Target, a DMP19 family protein from Flavobacteriales: MTIELVHELFTAIAEANTNPFRILDGQNILKGNPVAKNIFVSVNGDGLIKNGGFDTYLYEIKSGKITNTHVKQAFEEIGFTSGLEILNKARRSANLNALDMAYYQLDEEFEQLLTDYLQQHWDTPEFIAYCDSISFKRDQ

Starting nanobody, numbered sequentially along the chain: QVQLQESGGGLVQAGGSLRLSCAVSGIKVYRLNMYWYRQAPGKQRELVAIILFNGITDYADSAKGRFTISRDNTKNTVYLQMDNLKPEDTAVYYCNAVWRKQEYWGQGTQVTVSS

The two are predicted to dock like this:
Amino acid sequence: MTIELVHELFTAIAEANTNPFRILDGQNILKGNPVAKNIFVSVNGDGLIKNGGFDTYLYEIKSGKITNTHVKQAFEEIGFTSGLEILNKARRSANLNALDMAYYQLDEEFEQLLTDYLQQHWDTPEFIAYCDSISFKRDQ
Amino acid sequence: QVQLQESGGGLVQAGGSLRLSCAVSGIKVYRLNMYWYRQAPGKQRELVAIILFNGITDYADSAKGRFTISRDNTKNTVYLQMDNLKPEDTAVYYCNAVWRKQEYWGQGTQVTVSS
């Protein structure tokens, strides 16, 4: 299991939820397969913080479909306790730059936890069925 | 250290095609918000295309329907496919990335479209 395969899956999940010709049109990823949800939410949350810091993250989750609660739950489910602790502090802190710097140290931990999480669920029947439903090829 | 290097520019006839490449080193391309800009002589640098870390793409009006941004995570490279080129597309094309609130720029690649 590689982080590159996780990002290929993430891309397939994102495309499936915006494709107007899918039979599941109007389906919300936040209500769908829990593994797909946790991957989608975690990658989006982490990416917002890693690119623009917590000030960008806090701005985006205020007006977006993915909320801070969704990101907290996804981080809990993948076991990203270190990231979750910093995330909780960011909601109460005036010094977001220090929290950005602390969060930036967690790249390898986040990627390892995300790949471990996907590996843990890779062969479950529900996840296999989900991959088939979005035409994602598991054997690459 | 994040570094960006453009390639694929050149001289092409109007109506032709080019594919620009932006090779990324020092970081995995799927972590980055990546942008293509262009600057014609005597003009301000303008945004052409966007690909975000989450795969969302967007285009300037002048590029829609003709240009396609994509990335290859295995080659750690972002592409700009430019079709149906026009003389007004003549410019230096730059790739740009934002990571941890810092901007990174390539050196640019010249695209010249002759009529």
């Amino acid at each position: 299991m590689t982080i590159e395969l996780v990002h290929e899956l993430f891309t397939a999940i994102a495309e499936a939820n915006t494709n107007p010709f899918r039979i599941l049109d109007g389906q919300n990823i936040l209500k769908g397969n829990p593994v797909a949800k946790n991957i989608f939410v975690s990658v989006n949350g982490d990416g917002l913080i890693k690119n623009g810091g917590f000030d960008t993250y806090l701005y985006e989750i205020k007006s977006g479909k993915i909320t801070n609660t969704h990101v907290k739950q996804a981080f809990e489910e993948i076991g990203f306790t270190s990231g979750l602790e910093i995330l909780n502090k960011a909601r109460r802190s005036a010094n977001l730059n220090a929290l950005d710097m602390a969060y930036y140290q967690l790249d390898e931990e986040f990627e390892q936890l995300l790949t471990d999480y996907l590996q843990q669920h890779w062969d479950t029947p529900e996840f296999i069925a989900y991959c088939d439903s979005i035409s994602f090829k598991r054997d690459q | 250290q994040v570094q960006l290097q453009e390639s694929g520019g050149g001289l092409v006839q109007a109506g032709g095609s080019l594919r620009l490449s932006c090779a990324v080193s020092g970081i995995k391309v799927y972590r980055l918000n990546m942008y293509w800009y262009r600057q014609a002589p005597g003009k301000q640098r303008e945004l052409v295309a966007i690909i975000l870390f989450n795969g969302i793409t967007d285009y300037a009006d002048s590029a829609k329907g003709r240009f396609t941004i994509s990335r290859d995570n295995t080659k750690n490279t972002v592409y700009l496919q430019m079709d149906n080129l026009k003389p007004e597309d003549t410019a230096v094309y730059y790739c740009n990335a934002v990571w941890r609130k810092q901007e990174y720029w390539g050196q640019g690649t010249q695209v010249t479209v002759s009529s």

Every structure and outcome here comes from a model's prediction, and none has been measured.

## Round 1: Phe53→Val

The binder's Phe53, in CDR2, rests against target Asn44, Gly47 and Leu48. Swapping it for Val gives a large predicted loss in affinity.

The model no longer finds a convincing pose. Glycine leaves a helix surface exposed for a flat ring to lie on, and short, branched Val probably cannot cover that patch.

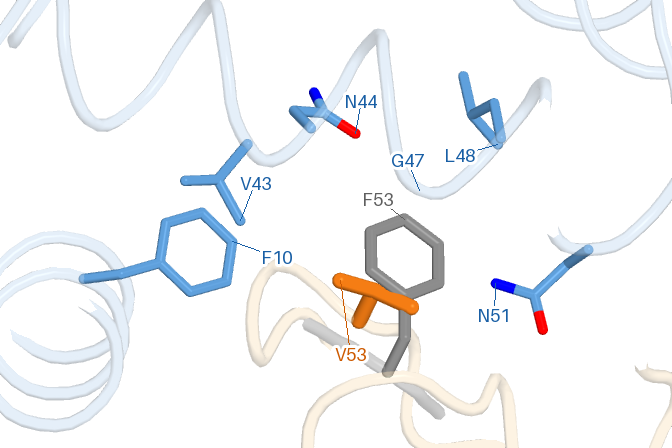
Phe53→Val near target Asn44, Gly47 and Leu48, with the old side chain gray, the new one orange and target residues blue. Dashes in these pictures mark polar contacts in a single prediction; the text follows the consensus of the predictions, so the two can differ.

## Round 2: Tyr30→Arg

Tyr30, in CDR1, leans on target His7. Putting Arg there improves the modelled grip, and this variant becomes the parent.

Arg30 keeps that contact, hydrogen-bonds to His7 and forms salt bridges with target Glu4 and Glu111. A long, positive side chain likely suits these acidic surroundings better than a neutral ring.

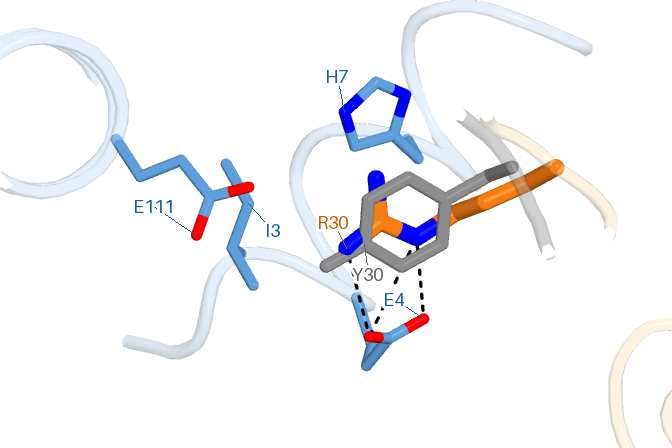
Tyr30→Arg beside target Glu4, His7 and Glu111.

## Round 3: Arg30→Ser and Trp99→Arg

Arg30 engages target Glu4, His7 and Glu111, while Trp99, in CDR3, lies against target Lys50 and Asn51. Changing both is expected to weaken the complex greatly.

Ser30 only grazes His7. Arg99 finds a salt bridge with target Asp107 but gives up the ring's packing, and binder Asn33 loses its hydrogen bond to Asn51. Either change could be responsible.

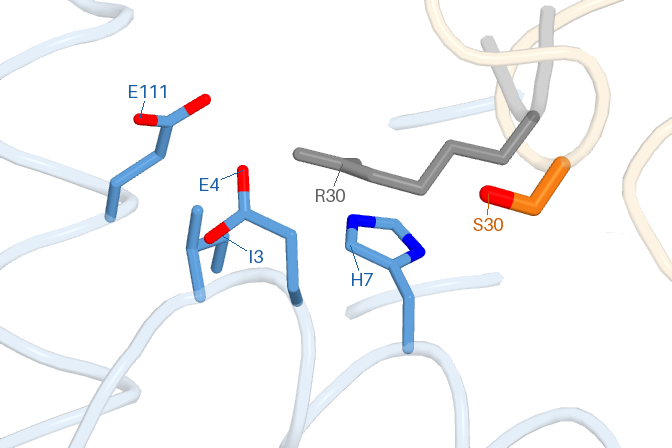
Arg30→Ser beside target Glu4, His7 and Glu111.

## Round 4: Arg30→Met and Arg100→Ile

Arg30 still has its contacts with target Glu4, His7 and Glu111. Arg100, in CDR3, makes backbone hydrogen bonds with target Lys50 and Asn51, packs against and hydrogen-bonds to Tyr104, and pairs with Asp107. The double variant is predicted to bind about as tightly as the parent, which stays.

Met30 still touches His7, and Ile100 keeps the Lys50 backbone bond and Tyr104 packing. Both positions lose their salt bridges, so those may be dispensable, or offset by new packing from binder Lys28, Phe53 and Lys101.

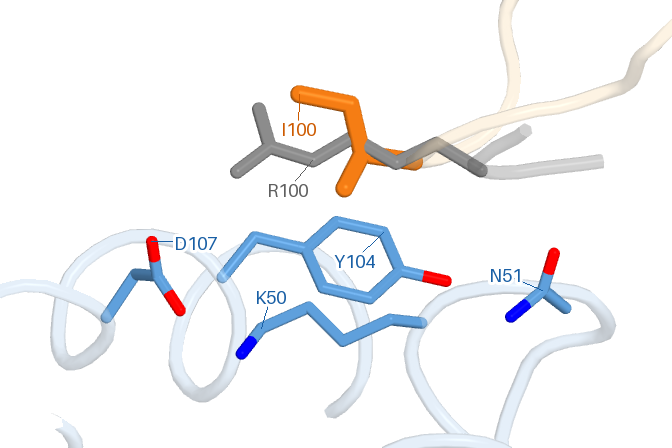
Arg100→Ile near target Lys50, Asn51, Tyr104 and Asp107.

## Round 5: Phe53→Tyr

This adds a hydroxyl to the ring that covers target Asn44, Gly47 and Leu48. Predicted engagement drops sharply.

Tyr53 hydrogen-bonds to the Asn44 backbone but loses contact with Leu48. Perhaps the new bond does not repay the cost of fitting a polar group into this spot.

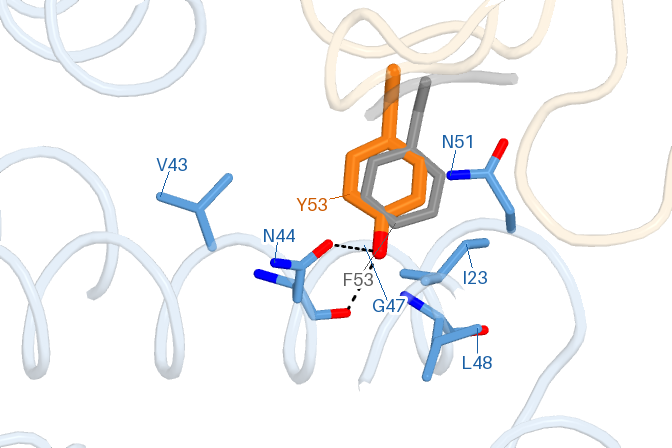
Phe53→Tyr near target Asn44, Gly47 and Leu48.

## Round 6: Arg30→Gly and Phe53→Ile

These changes replace the arginine at target Glu4, His7 and Glu111 and the ring at target Asn44, Gly47 and Leu48. Together they cut predicted binding heavily.

Gly30 makes no lasting contact, Ile53 reaches only Gly47, and binder Asn54 loses its hydrogen bond to Asn44. The result fits round 1, though two patches are disturbed at once and the blame cannot be divided.

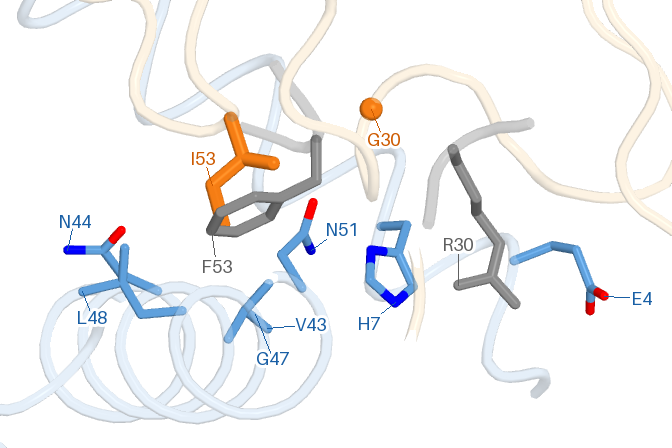
Arg30→Gly and Phe53→Ile with target Glu4, His7, Asn44, Gly47 and Leu48.

## Round 7: Lys101→Thr

Lys101, in CDR3, has a backbone hydrogen bond with target Asn51, lies across target Gly52 and Gly53, hydrogen-bonds to Asn97 and forms a salt bridge with Asp100. The Thr variant shows a large loss in computed affinity.

Thr101 merely brushes the target. It seems to lack both the reach and the charge needed to engage Asp100.

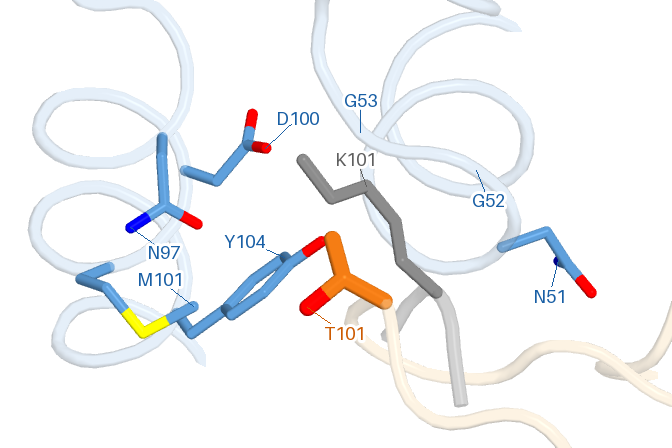
Lys101→Thr near target Asn51, Gly53, Asn97 and Asp100.

## Round 8: Leu32→Ile and Leu52→Lys

Leu32, in CDR1, only skims target Asn51, and Leu52, in CDR2, has no consistent target contact. The pair of changes tightens the modelled grip, and both are carried forward.

Ile32 is as peripheral as Leu was, Lys52 comes just within reach of target Glu60, and binder Ile56 picks up target Ile23. Attraction between Lys52 and Glu60 is plausible, but this round does not separate the changes.

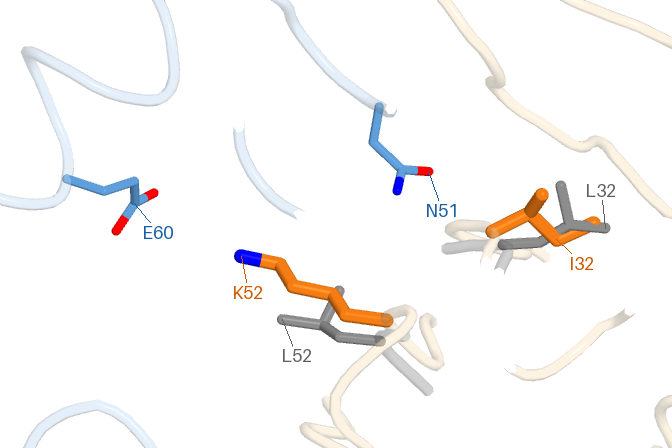
Leu32→Ile and Leu52→Lys with target Asn51 and Glu60.

## Round 9: Phe53→Tyr

On the new parent, Phe53 still sits on target Asn44, Gly47 and Leu48. Tyr is expected to make the complex much weaker.

This time it keeps all three contacts and adds the Asn44 backbone bond, so lost Leu48 packing cannot be the whole explanation for round 5. The contacts do not account for the drop, although the cost of taking the hydroxyl out of water might.

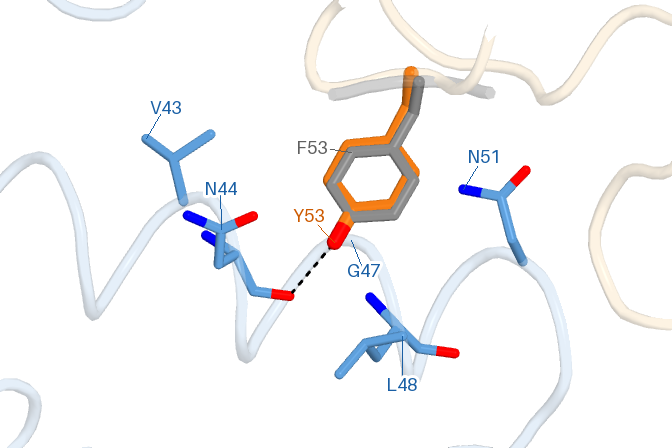
Phe53→Tyr beside target Asn44, Gly47 and Leu48.

## Round 10: Arg100→Lys and Gln102→Glu

In this parent, Arg100 hydrogen-bonds to the backbones of target Lys50 and Tyr104 and packs against Tyr104. Gln102, also in CDR3, makes no regular contact. The variant is predicted to bind more tightly and becomes the parent.

Lys100 keeps the Lys50 backbone bond, packs against both residues and forms a salt bridge with target Asp107. Binder Arg31 loses its own bridge to Asp107 and gains contact with target His7. Glu102 stays clear of the target, so the rearrangement around Lys100 is the more visible explanation, but neither change is tested alone.

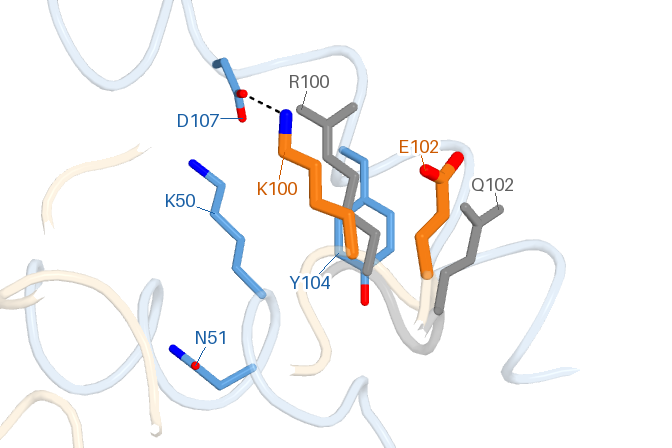
Arg100→Lys and Gln102→Glu with target Lys50, Tyr104 and Asp107.

## Round 11: Arg30→Gln and Phe53→Tyr

Arg30 now simply rests on target His7, and Phe53 touches target Phe10 as well as Asn44, Gly47 and Leu48. With both changed, modelled engagement falls below the parent's.

Gln30 makes only glancing contact with target His7 and Thr11. Tyr53 keeps the packing and hydrogen-bonds to Asn44 through both backbone and side chain. Given rounds 5 and 9, Tyr is a reasonable suspect, though Gln may contribute.

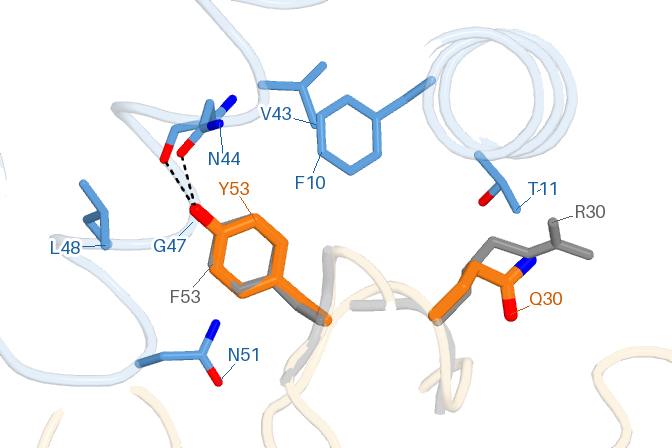
Arg30→Gln and Phe53→Tyr with target Phe10, Thr11, Asn44, Gly47 and Leu48.

## Round 12: Lys101→Tyr

Lys101 now lies along target Asp100, Met101 and Tyr104, keeping its salt bridge with Asp100. Tyr here reduces predicted binding.

Tyr101 hydrogen-bonds to target Asn97 and Asp100 and packs against them and Met101. It has the reach that Thr lacked, yet both neutral replacements fall short, which suggests that the positive charge matters.

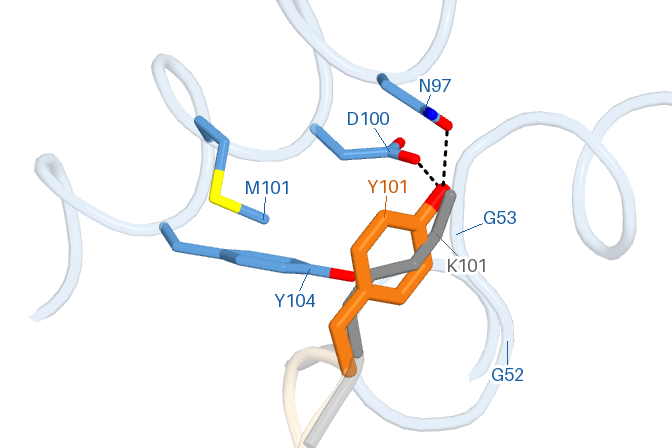
Lys101→Tyr near target Asn97, Asp100, Met101 and Tyr104.

## Round 13: Arg31→Tyr

Arg31, in CDR1, packs against and hydrogen-bonds to target His7, has a backbone hydrogen bond to Asn51 and pairs with Glu111. It also sits near the like charge of target Lys50. The Tyr variant shows a loss in computed affinity.

Tyr31 retains the His7 packing and Asn51 bond, but the salt bridge goes, along with some packing by binder Lys28, Phe53 and Lys100. The Glu111 pairing is apparently worth more than relief from Lys50.

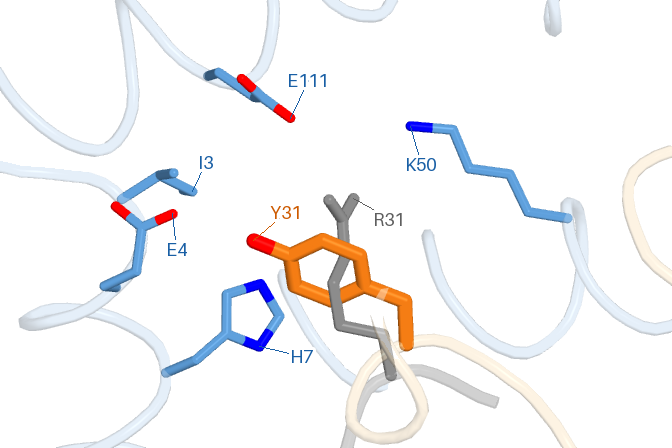
Arg31→Tyr beside target His7, Lys50 and Glu111.

## Round 14: Val98→Ala

Val98, in CDR3, has only marginal contact with target Lys50 and Asn51. Trimming it to Ala leaves the modelled grip about the same, and the parent keeps Val.

Ala98 is equally marginal, so this side chain probably contributes little to the interface.

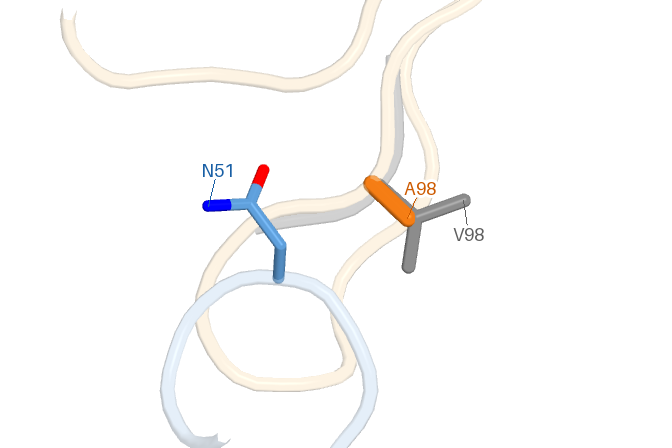
Val98→Ala near target Asn51.

## Round 15: Arg31→Gly

This removes the side chain that reaches target His7 and Glu111 and passes close to Lys50. The change is expected to weaken the complex.

Gly31 keeps only the backbone bond to target Asn51, and the same three binder residues lose packing as in round 13. Both replacements give up the Glu111 salt bridge, making it a likely common cause.

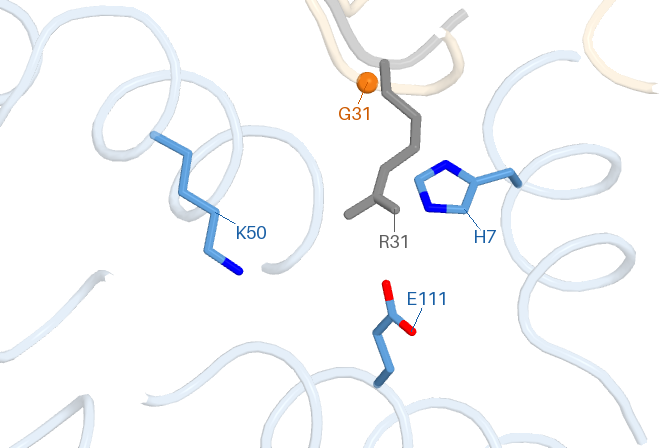
Arg31→Gly beside target His7, Lys50 and Glu111.

## Round 16: Ile32→Leu

Ile32 makes slight contact with target Asn51, and this change restores the starting residue. The variant is predicted to bind more tightly and becomes the parent.

Leu32 hardly touches Asn51 either, and binder Arg31 loses its hydrogen bond to target His7, so the contacts do not explain the gain. Leu may support the loop better. The result also hints that Lys52 supplied the benefit in round 8.

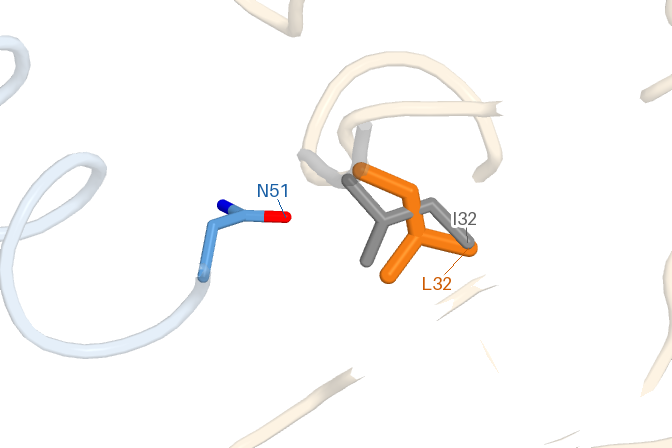
Ile32→Leu near target Asn51.

## Round 17: Asn54→Glu

Asn54, in CDR2, sits against target Phe10. With Glu there, predicted engagement is comparable to the parent's, and Asn stays.

Glu54 makes the same contact, which suggests that it does not depend on an amide and can tolerate a negative charge.

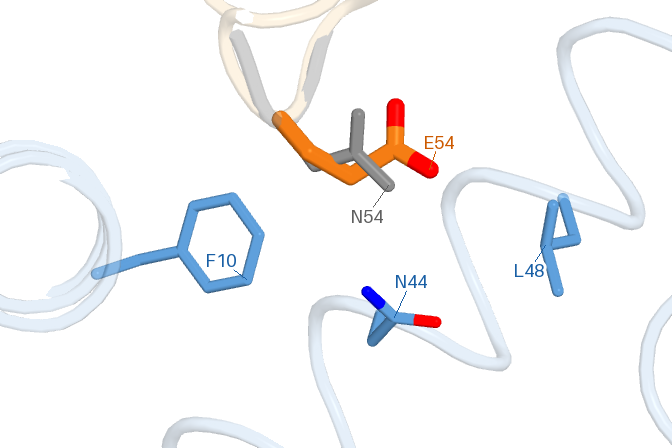
Asn54→Glu near target Phe10, Asn44 and Leu48.

## Round 18: Arg30→Lys and Trp99→Arg

Arg30 rests on target His7 and Glu8, and Trp99 on target Lys50 and Asn51. Changing both lowers predicted binding steeply.

Lys30 keeps only His7, and Arg99 only Lys50, whose charge it shares. Trp99→Arg appears in both this round and round 3, so losing the indole is a likely culprit, although position 30 changes each time too.

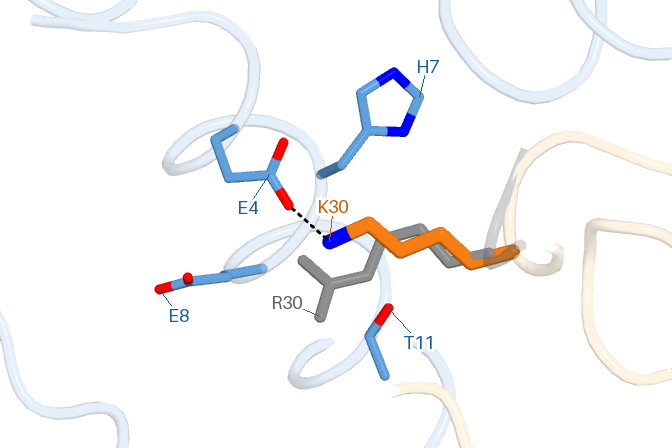
Arg30→Lys beside target Glu4, His7 and Glu8.

## What this target wants

The best design is the parent from round 16, carrying Tyr30→Arg, Leu52→Lys, Arg100→Lys and Gln102→Glu. It has a confidently modelled interface and is predicted to bind far better than the start.

Final sequence: QVQLQESGGGLVQAGGSLRLSCAVSGIKVRRLNMYWYRQAPGKQRELVAIIKFNGITDYADSAKGRFTISRDNTKNTVYLQMDNLKPEDTAVYYCNAVWKKEEYWGQGTQVTVSS

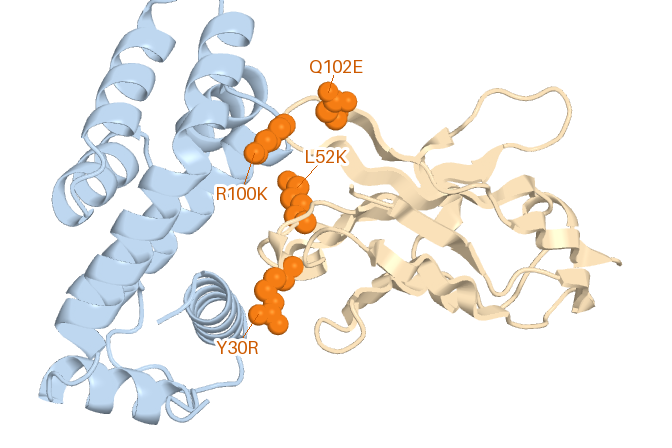
The whole final complex, with the target pale blue, the binder pale orange and side chains that differ from the start as orange spheres.

The predictions favor an aromatic center surrounded by long, positive side chains. Binder Phe53 covers target Phe10, Asn44, Gly47 and Leu48, and every variant replacing it does worse, even when Tyr adds hydrogen bonds. Binder Trp99 on target Lys50 and Asn51 also looks worth keeping, on less direct evidence. Backbone hydrogen bonds from binder positions 31, 33 and 100 hold that same stretch of the target.

Around this center, binder Arg31 pairs with target Glu111, Lys101 with Asp100, Lys100 with Asp107 and Lys52 with Glu60. Single changes support the need for charge at 31 and 101, while the two introduced lysines are tested only in combination. At binder position 30, the predictions prefer Arg to Tyr against target His7, although its salt bridges do not persist. Met30 with Ile100 is tolerated, so not every charge appears essential.

Binder position 32 favors Leu over Ile, while 54 accepts Glu and 98 accepts Ala. The predictions argue against branched or hydroxyl-bearing replacements for Phe53, neutral residues at 31 or 101 and, more tentatively, Arg in place of Trp99.